User: My target is a two-component system response regulator from Bacillaceae. How does this 88-residue minibinder sit on it?

Target: MYTVVLVDDSWFIRQWLKQILEQTDRYQVIAESSNGREALPIYKKHHPDIVIMDLIMDDLDGFQTLSLMKRLFPDAKVIMCSSLAQPHIIQRCLDLGAKDFIEKPYFEDLTRKLDKVLID

Starting binder: GVVTLKTKVPASSVSTDKFSKEPKKLIKNLLKDVMLKDGKLFVLVMTEGGVVKGVTAKKDGDNYVITFTIEKDPKAPKKITPFEVEPQ

This is the structural model for those sequences.
């Protein structure tokens, strides 16, 4: 059972992602953060196998949060999840250390992308 | 039984490319949120004690009129169902 932390300021997105993941036999959401600022101590406390992280958030956005998380926790595995899916945005996420990118609201490939990062 | 619910949502209140931080309650045991992306409405519906059979939308002036068709089922668990809707 792989452990997941969700970082997204939308309550409905967190519940929808949780529903998809927990319908599998492989993933368990063990903590949630509604903002980037709380994501770092939540990661430190829970040491999840993977983080699914929003890009558009108030105060500390997803680029900043990803950069800080990778600096503080170099082994952190993060998949970015955003409606902003232009190629240059996706490339910037990958350059900052994200393992993959998921475009909202198209979650058909969610578990396949997690499998690729964690099982492959 | 089947129940039909309609709600008016000001088009100006529908976020582009992002769902809201908090969903909106339509009735007891039913929450929804709406996002506009690429000219389509994405509607998330959370139900308990019912199954969402369908969602349609119509643009009426400055509002979207969203119609939900729900089959009552007291045993139905809490469930989030997404719908991709082209407003008529």
């Amino acid at each position: 059972m792989y452990t997941v932390v969700l970082v997204d300021d939308s309550w409905f997105i967190r519940q929808w992602l949780k529903q998809i993941l927990e319908q599998t036999d492989r993933y368990q959401v063990i903590a949630e953060s509604s903002n980037g600022r709380e994501a770092l101590p939540i990661y430190k406390k829970h040491h999840p196998d993977i983080v699914i992280m929003d890009l558009i958030m108030d105060d500390l956005d997803g680029f900043q949060t990803l950069s800080l998380m990778k600096r503080l926790f170099p082994d952190a595995k993060v998949i970015m999840c955003s409606s902003l899916a232009q190629p240059h945005i996706i490339q910037r996420c990958l350059d900052l250390g994200a393992k993959d990118f998921i475009e909202k609201p198209y979650f058909e490939d969610l578990t396949r992308k997690l499998d690729k990062v964690l099982i492959d | 039984g089947v129940v039909t619910l309609k709600t008016k949502v000001p088009a100006s209140s529908v976020s582009t490319d992002k769902f809201s931080k908090e969903p909106k309650k339509l009735i007891k045991n039913l929450l929804k949120d709406v996002m506009l992306k690429d000219g389509k409405l994405f509607v998330l519906v959370m139900t308990e004690g019912g199954v969402v059979k369908g969602v349609t939308a119509k643009k009426d002036g400055d509002n979207y009129v969203i119609t939900f068709t729900i089959e009552k089922d007291p045993k139905a668990p809490k469930k989030i169902t997404p719908f991709e809707v082209e407003p008529q």

Reply: The binder's strands lay Leu31, Leu44, Met46 and Ile80 against a target helix bearing Trp11, Phe12 and Trp16. A binder loop offers Lys18 and Lys21 to the target's acidic Asp9, Asp54 and Asp58, while binder Lys37 and Phe42 meet the stretch from target Glu103 to Tyr106. All structures and outcomes here are model predictions, so experiments might show something different.

User: With that as the baseline, what does the binder replacement p.Ala76Ser do?

Reply: Ala76 sits in a loop with no lasting target contact. The candidate comes out about level in the prediction and is not kept. Serine makes no steady contact either.

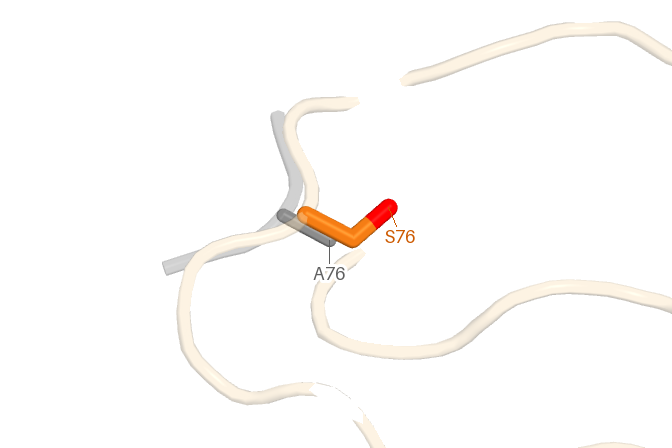
The site of p.Ala76Ser, old side chain gray and new orange, with no target residue near enough to appear in blue. Dashes in these pictures mark polar contacts in a single prediction; the text counts only contacts that most of the models share.

User: What about p.Lys18Tyr/p.Ser20Leu/p.Val45Met?

Reply: In the loop, Lys18 forms salt bridges with target Asp9 and Asp54, and Ser20's backbone hydrogen-bonds to target Ser10. Strand residue Val45 grazes target Phe12. This candidate comes out far behind, with no reliable placement predicted. Removing a positive charge from an acidic site may contribute, though the replacements cannot be separated.

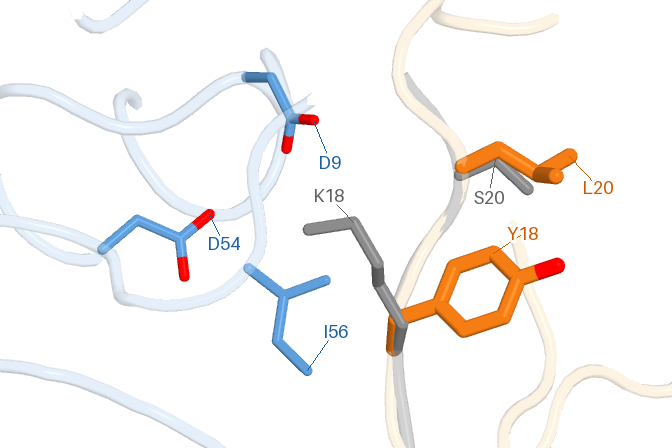
p.Lys18Tyr/p.Ser20Leu beside target Asp9, Asp54 and Ile56.

User: And p.Val45Trp/p.Lys79Leu/p.Ile80His?

Reply: Val45 and Lys79 only skim the target, but strand residue Ile80 rests against its Phe12, Gln15 and Trp16. The prediction puts this far behind and gives no trustworthy pose. Polar histidine may suit that aromatic patch poorly, or tryptophan may disturb the binder's fold.

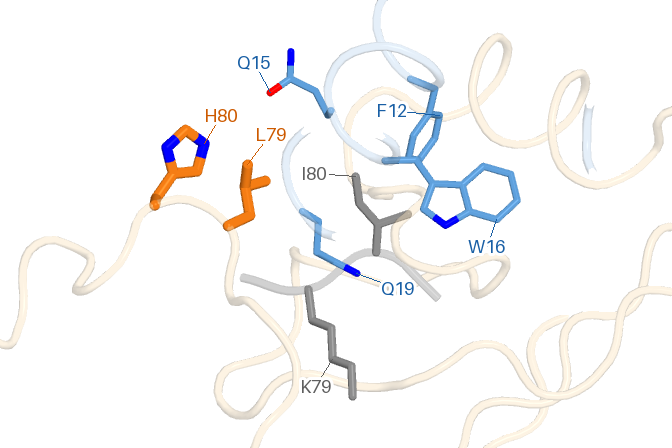
p.Lys79Leu/p.Ile80His laid onto the earlier pose, with target Phe12, Gln15, Trp16 and Gln19.

User: How does p.Lys25Glu fare?

Reply: Lys25, on a strand, has no steady target partner. The result is roughly a tie, so the baseline stays. Glutamate finds no partner either, probably why the charge reversal is tolerated.

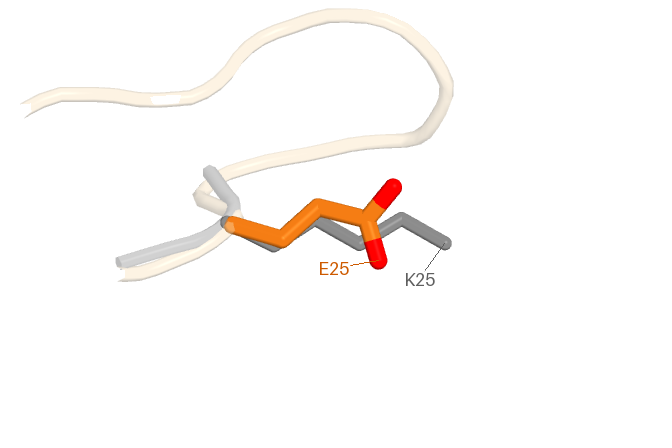
p.Lys25Glu, with no target residue close enough to draw.

User: What happens with p.Leu31Pro/p.Met46Ala/p.Lys72Pro?

Reply: Leu31 and Met46 both cover target Trp11 and Phe12, Met46 also reaches target Gln15, and Lys72 is off the interface. The candidate comes out behind. Pro31 only brushes Phe12, and Ala46 loses Gln15. Thinner hydrophobic cover is a plausible cause, as are prolines in strands, where they cannot donate backbone hydrogen bonds.

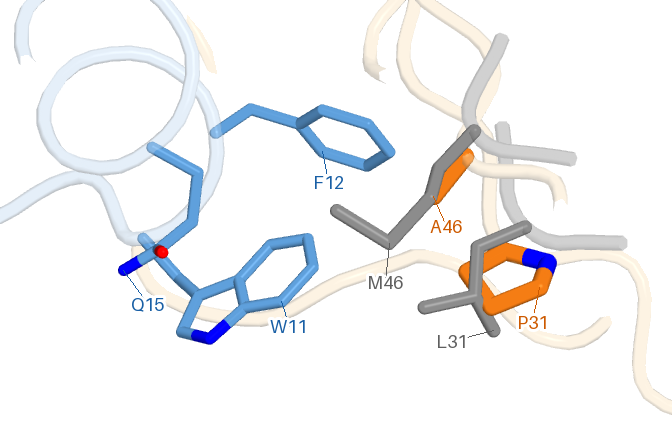
p.Leu31Pro/p.Met46Ala against target Trp11, Phe12 and Gln15.

User: And p.Lys32Tyr/p.Leu44Phe/p.Ile80Leu?

Reply: Lys32 grazes target Phe12, while Leu44 and Ile80 press against target Phe12 and Trp16. This comes out ahead in the prediction and becomes the baseline. Phe44 adds contact with target Pro105, and Tyr32 and Leu80 touch what their predecessors did. Elsewhere, binder Phe19 meets target Lys104 and binder Asp38 hydrogen-bonds to target Tyr106. No single replacement can take the credit.

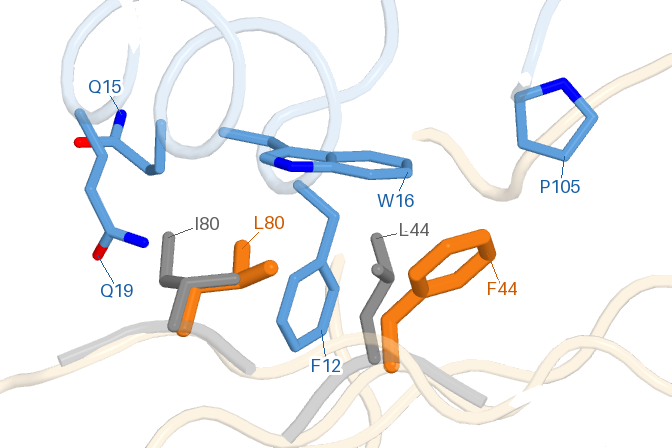
p.Leu44Phe/p.Ile80Leu among target Phe12, Gln15, Trp16 and Pro105.

User: What does p.Asp17His/p.Asp33Met/p.Lys37Ser do?

Reply: Loop residue Asp17 skims target Ser83 and Leu84. On a strand, Asp33 lies against target Phe12, and Lys37 pairs with target Glu103 and hydrogen-bonds to Ser83's backbone. The candidate falls far behind. His17 makes a backbone hydrogen bond to Ser83 and Met33 keeps Phe12, but Ser37 holds nothing steadily, and binder Leu31 loses Phe12. Serine's lack of reach and charge is a likely contributor.

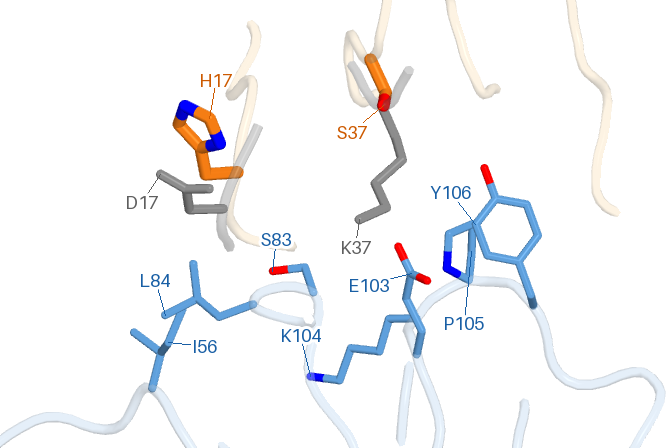
p.Asp17His/p.Lys37Ser near target Ser83, Leu84, Glu103 and Pro105.

User: How about p.Ser12Asp/p.Asp17Thr/p.Leu80Ile?

Reply: Binder Ser12, in a loop, has no stable contact, Asp17 skims target Ser83 and Leu84, and Leu80 sits on the target helix. The prediction places this ahead, making it the baseline. Thr17 leans on Leu84 and bonds through its backbone to Ser83, Ile80 keeps the same partners, and Asp12 stays clear. Threonine's methyl group may suit Leu84 better than a carboxylate does, but its effect is not isolated.

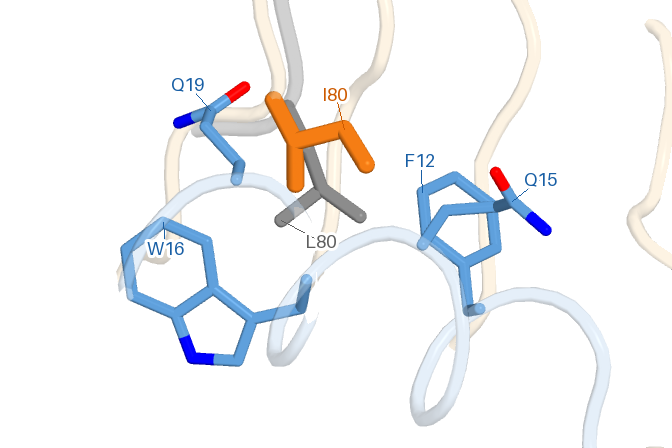
p.Leu80Ile with target Phe12, Gln15, Trp16 and Gln19.

User: And p.Thr17Lys/p.Asp33Trp/p.Phe44Asn?

Reply: Thr17 touches target Ser83 and Leu84, Asp33 meets target Phe12, and Phe44 spans target Phe12 and Trp16. This one comes out far behind. Lys17 loses Leu84, Trp33 adds target Trp11, and binder Ser20 and Lys21 lose their backbone hydrogen bonds to the target. Tryptophan's bulk may displace that loop, and Asn44, though still in contact, offers the aromatic rings a polar group.

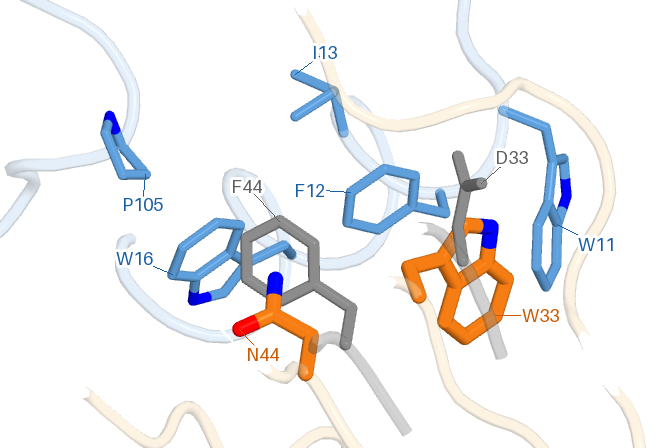
p.Asp33Trp/p.Phe44Asn beside target Trp11, Phe12 and Trp16.

User: What about p.Lys37Arg?

Reply: Lys37 forms a salt bridge with target Glu103 and lies along the adjoining loop. The candidate comes out about even, so lysine stays. Arginine preserves the bridge and hydrogen-bonds to the backbone of target Lys104 instead of Ser83, suggesting that either long, positive side chain serves.

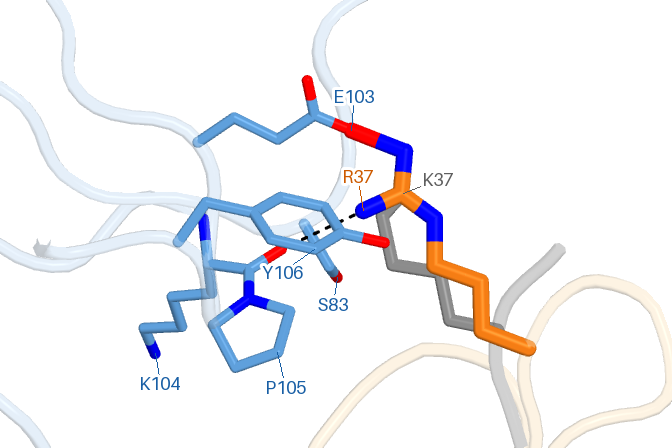
p.Lys37Arg with target Ser83, Glu103, Lys104 and Tyr106.

User: How does p.Ser20Tyr/p.Lys21Asn/p.Val45Phe do?

Reply: The backbones of Ser20 and Lys21 bond to target Ser10 and Trp11, Lys21 pairs with target Asp58, and Val45 grazes target Phe12. In the prediction it lands far behind. The binder shifts, both new loop residues disengage, and binder Lys18 loses target Asp9, while Phe45 remains marginal. This loop seems to help set the binder's position.

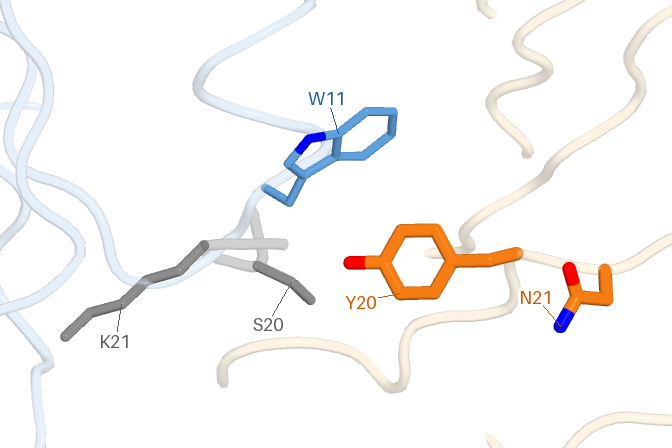
p.Ser20Tyr/p.Lys21Asn near target Trp11, with the old binder laid onto the new pose.

User: And p.Asp33Glu/p.Met46Phe/p.Thr47Ala?

Reply: Asp33 touches target Phe12, Met46 covers target Trp11 and Phe12, and Thr47 has no regular partner. The candidate comes out far behind. Glu33 gains a hydrogen bond to target Ser10, but the pose moves, and binder Thr17 and Phe19 lose contacts. Phe46 keeps methionine's partners, so perhaps its rigid ring or the longer glutamate fits only by moving the binder.

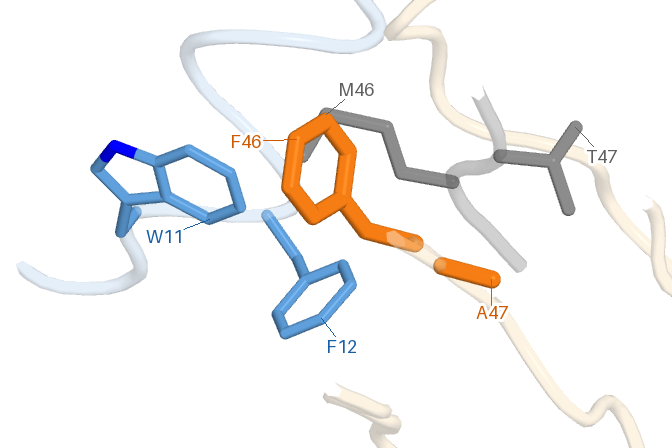
p.Met46Phe/p.Thr47Ala by target Trp11 and Phe12.

User: What does p.Leu31Trp do alone?

Reply: Leu31 nestles against target Trp11 and Phe12. Tryptophan comes out behind in the prediction. It keeps Phe12 but loses Trp11, suggesting that the broad ring fits this spot less well than leucine.

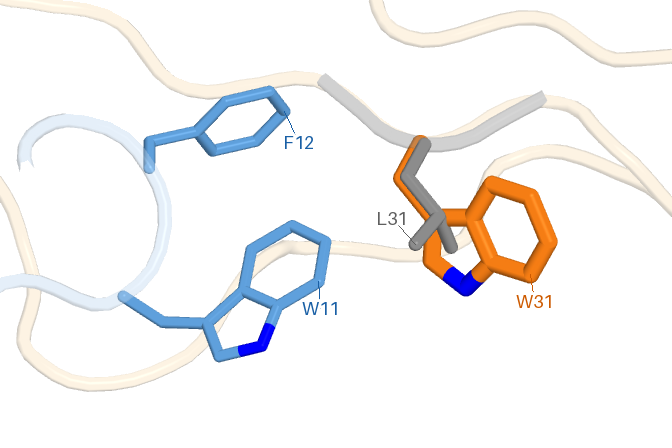
p.Leu31Trp facing target Trp11 and Phe12.

User: And p.Leu31Glu/p.Asp38Met/p.Pro82Leu?

Reply: Leu31 covers those same rings, loop residue Asp38 hydrogen-bonds to target Tyr106, and strand residue Pro82 rests on target Trp16. The candidate ends up far behind, with no dependable pose to inspect. Placing a charge against the aromatic patch is one possible cost.

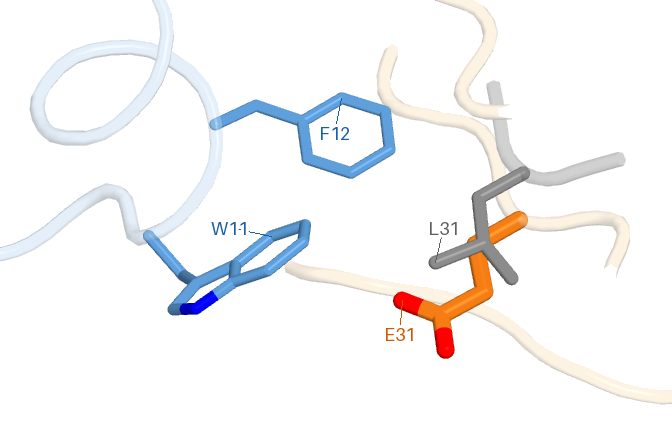
p.Leu31Glu with target Trp11 and Phe12.

User: What about p.Lys18Met?

Reply: In this baseline, Lys18 forms a salt bridge with target Asp9. The prediction has the candidate behind. Methionine makes no lasting contact despite its similar length, which points to the positive charge as what matters.

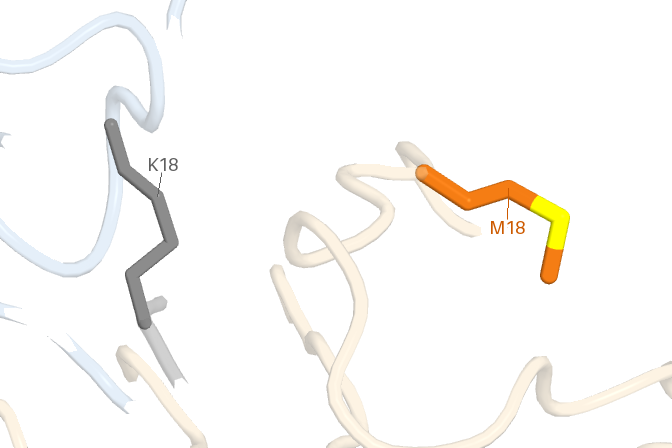
p.Lys18Met, with the old binder laid onto the new pose and no target residue near enough to draw.

User: How does p.Phe44Leu fare?

Reply: Phe44 lies against target Phe12 and Trp16. Restoring leucine comes out ahead and gives the new baseline. It touches the same residues, and binder Asp38 loses its bond to target Tyr106, so the contacts do not explain the gain. Leucine may simply fit more easily, and the earlier candidate that introduced Phe44 may have advanced despite it.

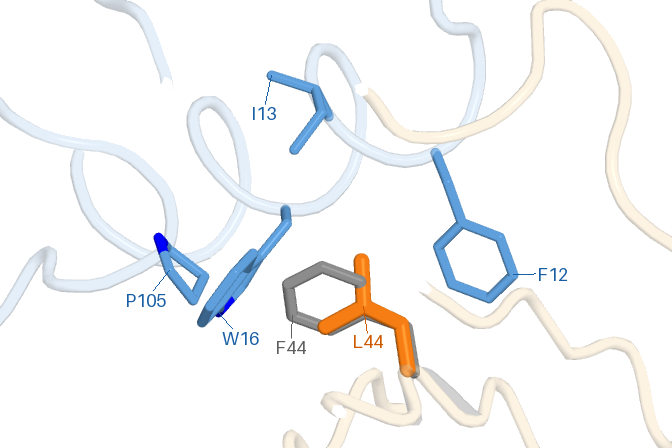
p.Phe44Leu among target Phe12, Ile13, Trp16 and Pro105.

User: And p.Thr17Leu/p.Lys18Asp/p.Ile80Ser?

Reply: Thr17 bonds to target Ser83, Lys18 engages target Asp9 and Ile56, and Ile80 covers target Phe12, Gln15 and Trp16. This comes out far behind in the prediction. Leu17 keeps its backbone bond. Asp18 pairs with target Lys104 but sits close to target Asp8, Asp9 and Asp54, while Ser80 retains only a backbone bond to target Gln19. Repulsion and lost hydrophobic contact probably both contribute.

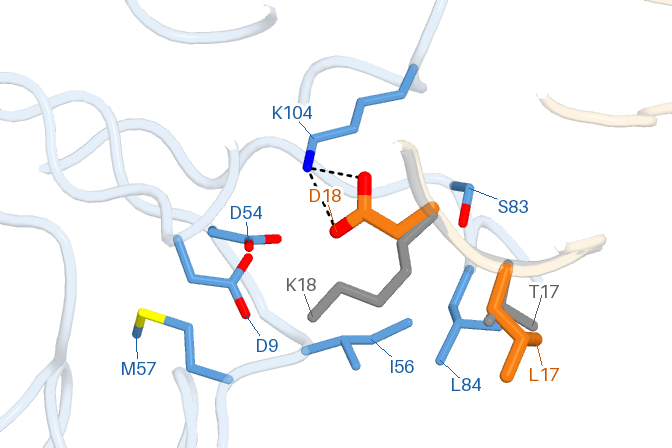
p.Thr17Leu/p.Lys18Asp near target Asp9, Asp54, Ser83 and Lys104.

User: Which design is best overall?

Reply: The baseline with Leu44 restored comes out far ahead of the start, with a confidently predicted interface. Its net change is p.Ser12Asp/p.Asp17Thr/p.Lys32Tyr, and none of those replacements is tested alone.

Final binder: GVVTLKTKVPADSVSTTKFSKEPKKLIKNLLYDVMLKDGKLFVLVMTEGGVVKGVTAKKDGDNYVITFTIEKDPKAPKKITPFEVEPQ

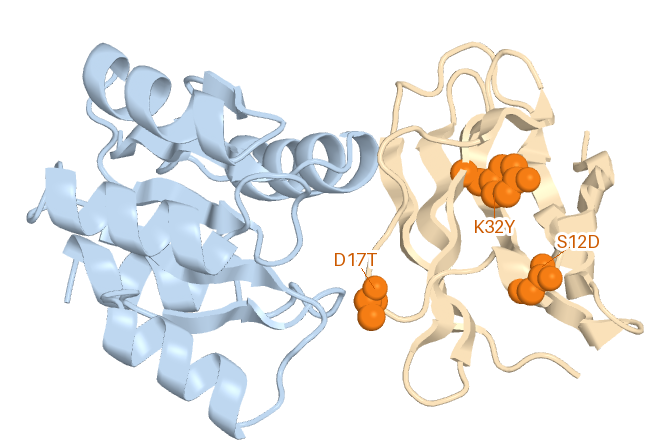
The final complex, target pale blue and binder pale orange, with side chains that differ from the start as orange spheres.

User: What does this target want from a binder?

Reply: The predictions favor medium-sized hydrophobic side chains over target Trp11, Phe12 and Trp16, supplied by binder Leu31, Leu44, Met46 and Ile80. At positions 31 and 44, leucine beats the larger aromatic residue in direct comparisons.

They also favor positive charge at the target's acidic sites: binder Lys18 for Asp9, Lys21 for Asp58, and lysine or arginine at 37 for Glu103. The binder loop from Thr17 to Lys21 is best kept where its backbone can bond to target Ser83, Ser10 and Trp11.

They disfavor losing the charge at binder position 18. On the less certain evidence of combined replacements, they also disfavor polar residues at the hydrophobic positions, new prolines in strands, a short neutral residue at 37, and extra bulk at 20, 33, 45 or 46.